User: The target is a sortilin N-terminal domain-containing protein from unclassified Candidatus Tectomicrobia.

Target sequence: MGTHHTLLRSDDAGKTWKEVKVSSQHPKLEIMSIAPDMRNPKVVYLGTHEAGVFKTTDGGATWVRMNKNLGGMDIHGLAFDPNSTEKLHAAVRDGADGIYRTRDGGKNWERVADGPKGEVKVLASVNISTGMGGIYLYAGTTEGLFRSPD

Starting minibinder: RRRRSLDPYVPPASGSDADAVPTVLVTRAGDDTVIVYLVLKSEDDLSDREQRRLAEEVAQRALEHLDADSAEVNLQFPDGRQRLFRVRRRR

The two are predicted to dock like this:
């Protein structure tokens, strides 16, 4: 039983830690991005390298794949819409790559029609960290930001 | 010292007390680097100094627990703002 600590959670500022088991089918799941719900810390989305998006609503005790209509499984960025905990964008690097959006908490995704021009980069790692005011995701170099209006 | 006349037990209207403790999520990002997500759940306004201190304190604990050398800390606010810190493990 290979228990690898791919995700740890603490509810006491790091004094104690709990391993968060995301998927028994992917014991070495590579997490590419994390989008915690800013209004409900029990809700977290994960973008993964090979298994798409996972979502918990119970603080990491159980996780559900939320991949309906995602064009690929390599998720390099996730960002919440600052006005709704049901809306997120995902940066998909493989398959039908591009920026996808959910309006229903990951139950369904749709490709953004006016998405980034050109190749989607690991923009997510930087912009999810910094640009989480978060209405926009890109696309381009580290600083070449083209926002989606929604 | 300030004292209210009575202990006003007002139940929280929007989770401003029960969720005051931040949620911390950590994953590895490479050989000796971890990513730390520090999710603030309350409306408490931390000063810049308090934000830095919290980020450093949590990061050091995560680095020690995972035996790693550096952390990229993403401090998330309830209004959707984020702030980044980079912390290196103290000896």
């Amino acid at each position: 039983m290979g228990t690898h600590h791919t995700l740890l959670r603490s509810d006491d500022a790091g004094k104690t830690w709990k391993e968060v088991k995301v998927s028994s089918q992917h014991p070495k799941l590579e997490i590419m991005s994390i989008a915690p719900d800013m209004r409900n810390p029990k809700v977290v989305y994960l973008g993964t390298h090979e298994a798409g998006v996972f979502k918990t609503t119970d603080g990491g005790a159980t996780w559900v794949r939320m991949n309906k209509n995602l064009g690929g499984m390599d998720i390099h960025g996730l960002a919440f819409d600052p006005n709704s905990t049901e809306k997120l964008h995902a940066a998909v690097r493989d398959g039908a790559d591009g920026i996808y959006r959910t309006r229903d908490g990951g139950k369904n995704w749709e490709r953004v029609a006016d998405g980034p021009k050109g190749e989607v980069k690991v923009l997510a790692s930087v912009n999810i960290s910094t640009g989480m005011g978060g209405i926009y995701l890109y696309a381009g170099t580290t600083e070449g930001l083209f926002r989606s209006p929604d | 010292r300030r004292r209210r006349s009575l202990d006003p037990y007002v139940p929280p209207a929007s989770g401003s007390d029960a969720d005051a403790v931040p949620t911390v999520l950590v994953t590895r990002a490479g050989d000796d680097t971890v990513i730390v997500y520090l999710v603030l759940k309350s409306e408490d306004d931390l000063s810049d100094r308090e934000q830095r201190r919290l980020a450093e304190e949590v990061a050091q604990r995560a680095l020690e627990h995972l035996d790693a050398d550096s952390a990229e800390v993403n401090l998330q606010f309830p209004d959707g703002r984020q702030r980044l810190f980079r912390v290196r493990r103290r000896r």

Every structure and binding outcome here is computed rather than measured.

Would a variant with binder mutations Y37->A, H65->A and Q76->R outcompete the starting design, our initial reference?

Expert: Plausibly not; they are predicted to be evenly matched. The pose shifts, A37 keeps target P36 but loses I34, and R76 only grazes P36. A65 still meets target W17, suggesting that contact needs no histidine.

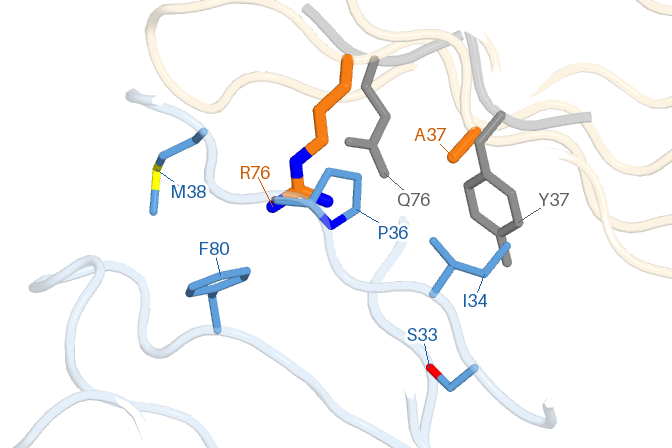
Y37->A and Q76->R near target I34, P36 and M38, with old side chains gray, new ones orange and target residues blue. Dashes in these pictures mark polar contacts in a single prediction; the description keeps to bonds found in a majority of the models.

User: Say whether L25->R with V26->F raises binding.

Expert: It doesn't; predicted binding falls sharply, with no reliable placement. In the reference's first strand, L25 rests against target R9, P36 and V44, while V26 pairs backbones with target L8 and touches W17. Charge on a largely nonpolar patch, or crowding by the ring, could disrupt this pairing.

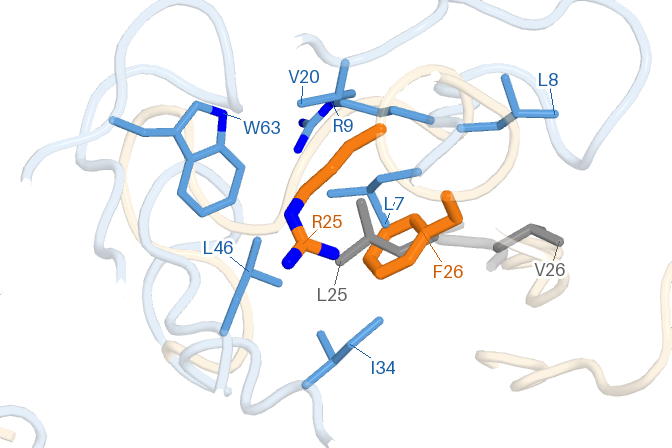
L25->R and V26->F overlaid on the reference pose near target L7, L8 and R9.

User: Is binding gained or reduced with V26->R, F77->H and P78->S?

Expert: Greatly reduced in the prediction, and the pose is uncertain. Binder F77 and P78 only brush target M38, so V26 is the likelier culprit. Both its replacements are bulky, though neither is tested alone.

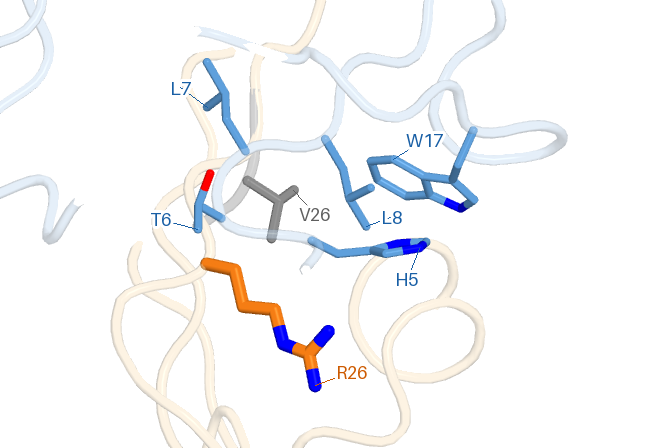
V26->R overlaid on the reference pose near target L8 and W17.

User: How do K41->I, N74->Q and L84->S affect recognition of the target?

Expert: Predicted recognition is essentially the same. Binder loop residue 41 touches target P41 as either lysine or isoleucine, so its charge seems dispensable. Positions 74 and 84 make no lasting contact.

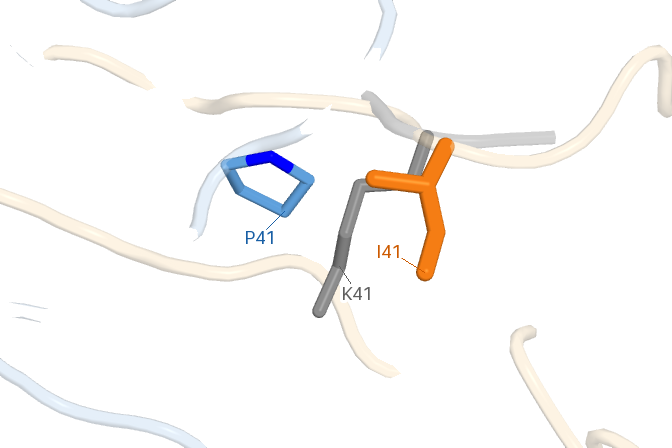
K41->I beside target P41.

User: Are V21->N and V24->H good or bad news for binding?

Expert: Very bad news, with no dependable complex predicted. Binder V21 is peripheral, but V24 pairs backbones with target S10 and nestles against A13 and W17. A larger, polar histidine probably fits poorly there.

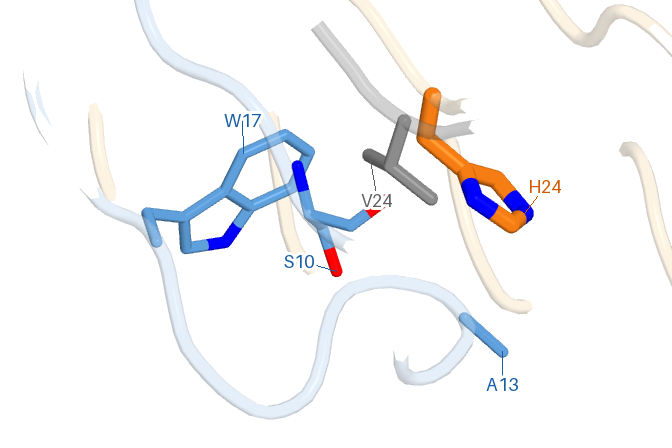
V24->H near target S10, A13 and W17.

User: Do T23->V and Q82->T tighten or loosen the complex?

Expert: Neither; the modelled complex is about as tight. Binder residue 23 only skims target R9 through D11 either way, and T82 just grazes target N127.

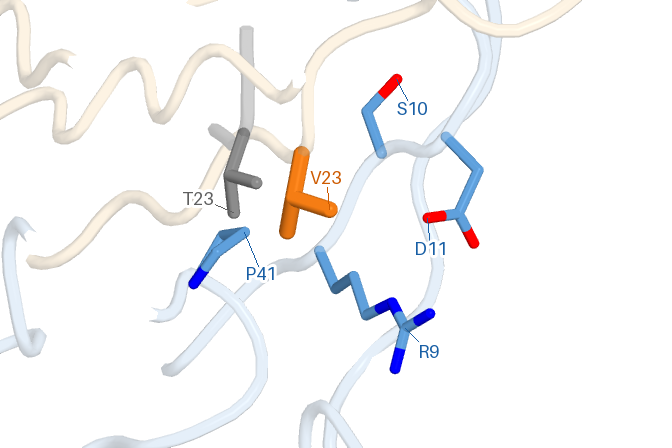
T23->V near target R9, S10 and D11.

User: Would P22->R with L25->Y outcompete the reference?

Expert: Yes, it is predicted to, and this variant becomes the reference. Where P22 made only glancing contact, R22 hydrogen-bonds to the backbone of target M38 and lies against P41. Y25 keeps leucine's partners and adds target L7 and I34 in a shifted pose. Arginine's reach and the ring's broader nonpolar face could both contribute.

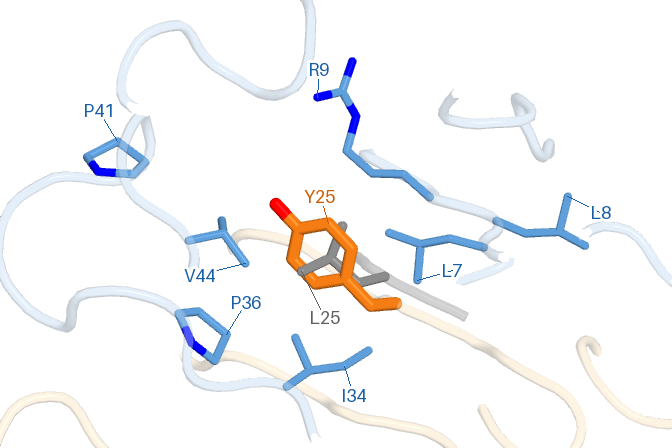
L25->Y among target L7, R9, I34, P36 and V44.

User: Say whether T23->S, Y25->A and T27->W raise binding.

Expert: They don't; predicted binding drops steeply, leaving no trustworthy pose. In the reference, T23 touches target R9, and T27 hydrogen-bonds to the backbone of target T6. Removing the Y25 ring probably empties a central contact, while tryptophan may crowd position 27.

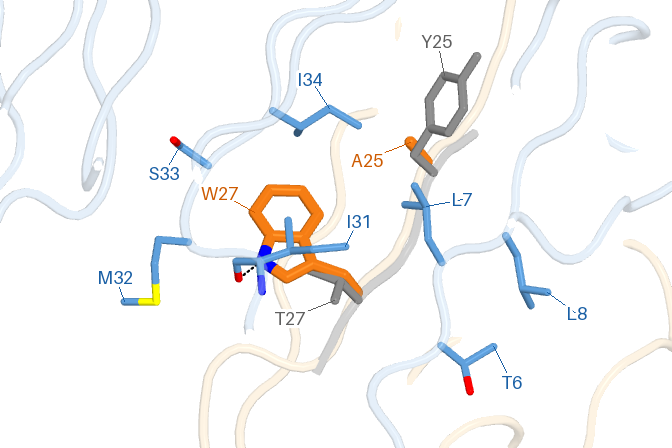
T27->W and Y25->A near target L7, I31 and I34.

User: Is binding gained or reduced with R28->N and Y37->F?

Expert: Neither; predicted binding is about unchanged. N28 retains only light contact with target H4. On the binder's second strand, F37 loses the hydrogen bond to target M32's backbone but stays against S33 and I34, so the hydroxyl appears optional.

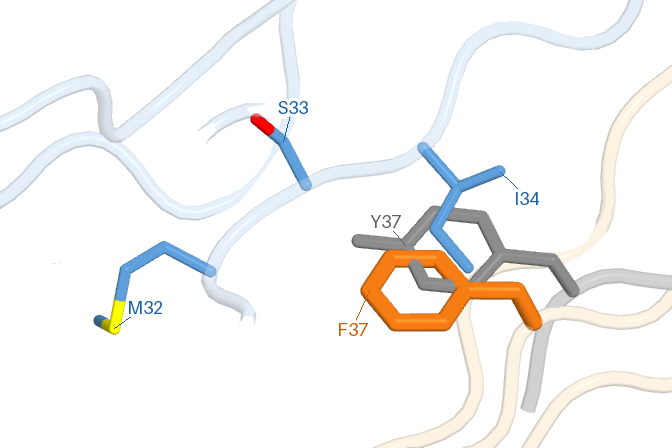
Y37->F beside target M32, S33 and I34.

User: What do R28->P, V39->I and L84->E do to recognition?

Expert: It looks much the same in the prediction. P28 trades target H4 for H5, I39 meets target P36 as valine does, and E84 stays clear of the interface.

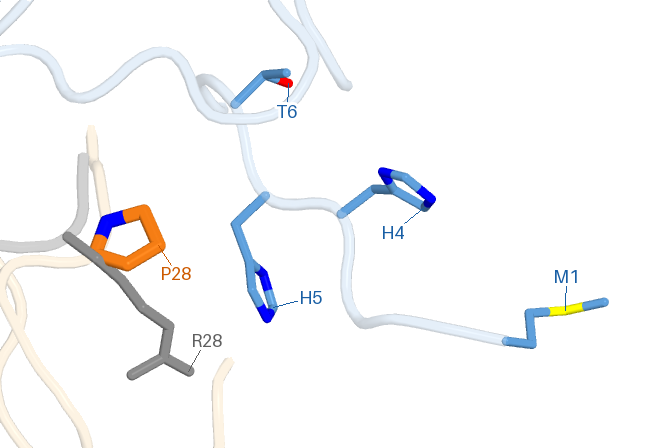
R28->P near target H4 and H5.

User: Are Y37->W and Q76->E good or bad news?

Expert: Neither, according to the prediction. W37 lies along target M32, S33 and I34 without tyrosine's hydrogen bond, and E76 loses glutamine's bond to the backbone of target I34. Neither bond seems essential.

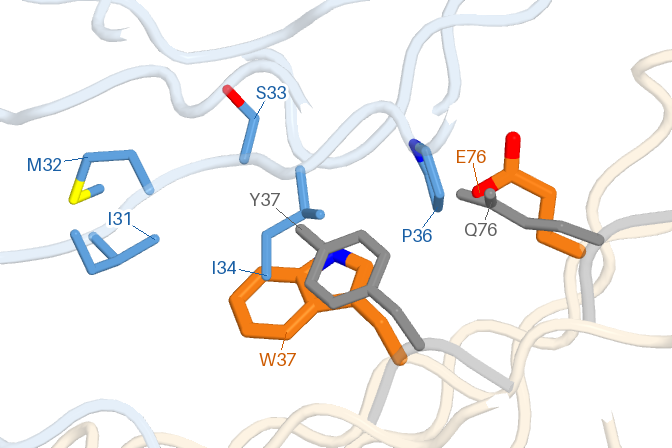
Y37->W and Q76->E near target M32, I34 and P36.

User: Do V24->S and A62->R tighten or loosen the complex?

Expert: They loosen the modelled complex greatly. S24 still pairs with target S10, and both new residues touch W17. But the pose shifts, and binder residues 21, 24, 58 and 61 lose contact with target A13, despite new hydrogen bonds elsewhere. As with histidine, a polar residue at 24 may be unsuitable, or arginine may push the binder's helix away.

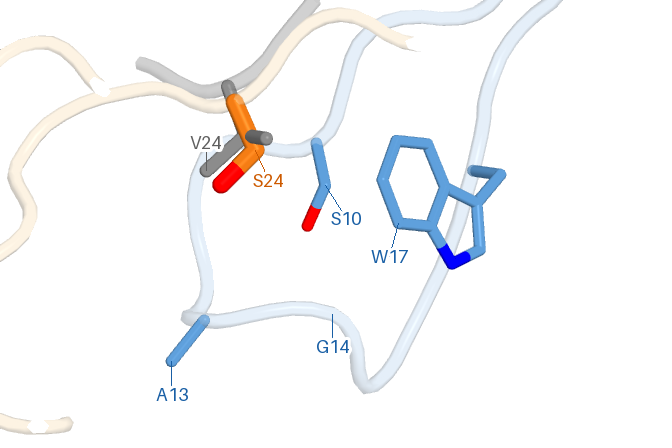
V24->S near target S10, A13 and W17.

User: Would H65->R, E72->S and D79->T outcompete the reference?

Expert: Plausibly not; the prediction puts them level. With a shift in pose, helix residue R65 keeps target W17 and adds L8, to no evident benefit. S72 makes no stable contact, and T79 only brushes target P82 and N127.

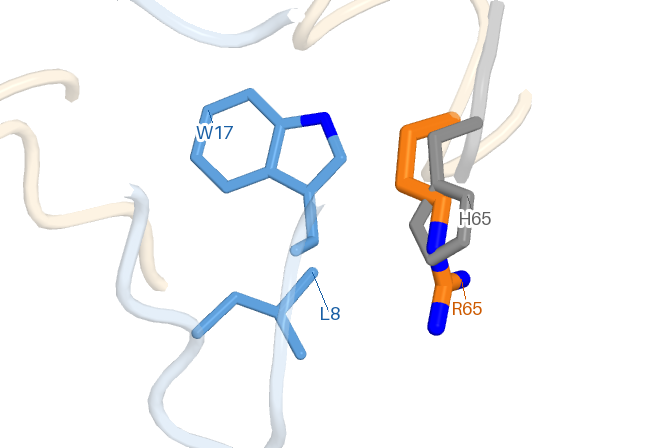
H65->R beside target L8 and W17.

User: Say whether I35->N with R61->D raises binding.

Expert: It doesn't; it lowers predicted binding. D61 keeps target G14 but loses arginine's contact with K15 and its hydrogen bond to A13's backbone, and binder T27 loses its bond to target T6 as the pose shifts. Aspartate might seem attractive near lysine, but it cannot replace arginine as a donor. Position 35 has no steady target contact, though asparagine could disturb the binder's fold.

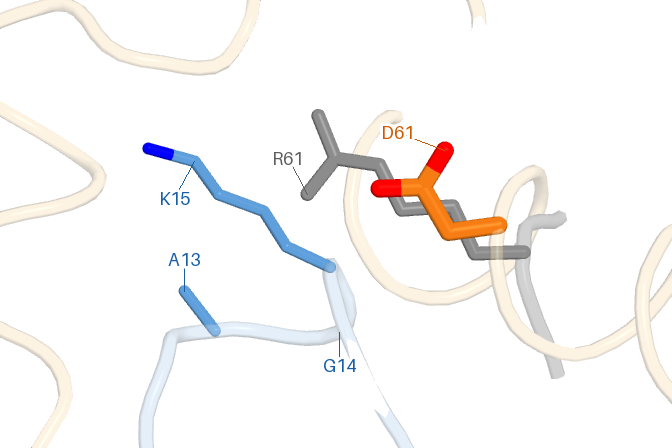
R61->D near target A13, G14 and K15.

User: Is binding gained or reduced with T27->F, V58->F and Q82->E?

Expert: Gained in the prediction, making this the reference. F27 gives up the hydrogen bond to target T6 and spreads from I31 onto L7, M32 and I34. F58 keeps target A13, and E82 grazes target L78 and A124. The pose shifts, with binder T23 and Y25 gaining hydrogen bonds to target D11 and R9. Covering the hydrophobic patch with F27 is a plausible explanation, though no mutation is isolated.

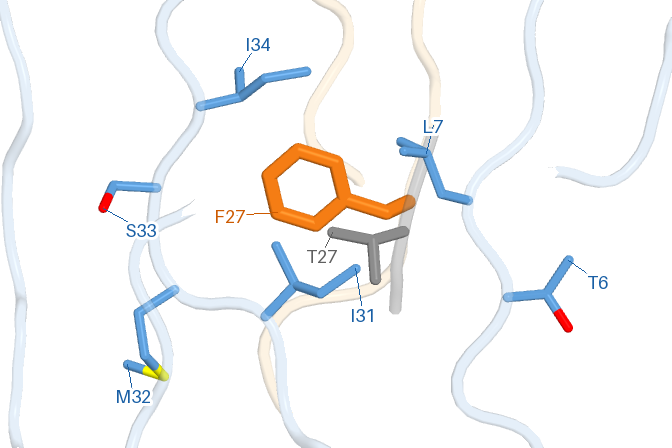
T27->F among target L7, I31, M32 and I34.

User: How do R22->S, F27->Y and Y37->R affect recognition?

Expert: Predicted recognition suffers. S22 loses arginine's hydrogen bonds to the backbone of target D37 and M38, and its contact with P41. Y27 and R37 keep their predecessors' partners but bring a hydroxyl and a charge to nonpolar surfaces. The shifted pose also breaks binder D79's backbone bond with target N83. Any of these could contribute.

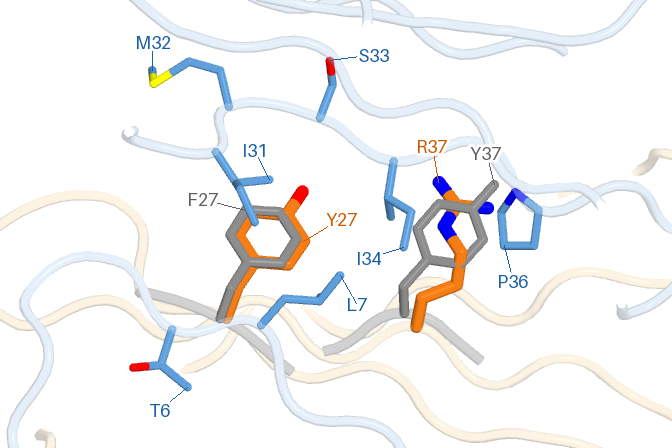
F27->Y and Y37->R near target L7, I31, I34 and P36.

User: Which design comes out best, and what does this target want?

Expert: The best carries P22->R, L25->Y, T27->F, V58->F and Q82->E. It is predicted to bind far better than the start, with a confidently modelled interface.

Final sequence: RRRRSLDPYVPPASGSDADAVRTVYVFRAGDDTVIVYLVLKSEDDLSDREQRRLAEEFAQRALEHLDADSAEVNLQFPDGRERLFRVRRRR

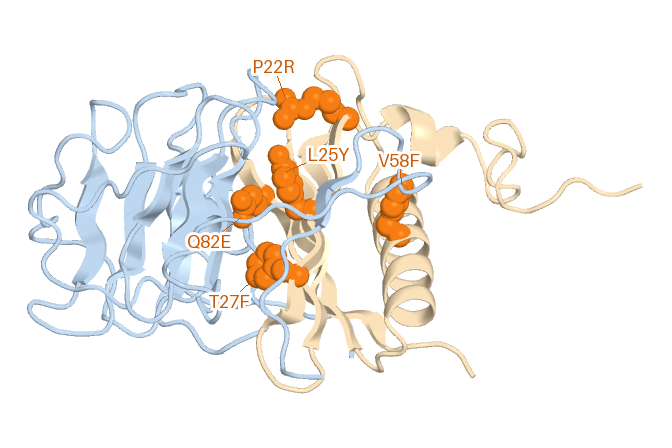
The final complex, with the target pale blue, the binder pale orange and mutated side chains as orange spheres.

The predictions favor an interface built on the binder's first strand, with compact, nonpolar valines at 24 and 26 pairing with target S10 and L8 and resting against W17. Between and beyond them, they favor Y25 over target L7, R9, I34, P36 and V44, and F27 over L7, I31, M32 and I34. Arginines at binder 22 and 61 suit the edges, where they reach the target's backbone at D37, M38 and A13.

Binder positions 28, 41, 65 and 76 appear tolerant, and 37 accepts alanine or other aromatics. The predictions argue against polar residues at 24, bulky ones at 26, arginine or alanine at 25, and shortening either arginine. Because these mutations all come in combinations, each preference remains an inference.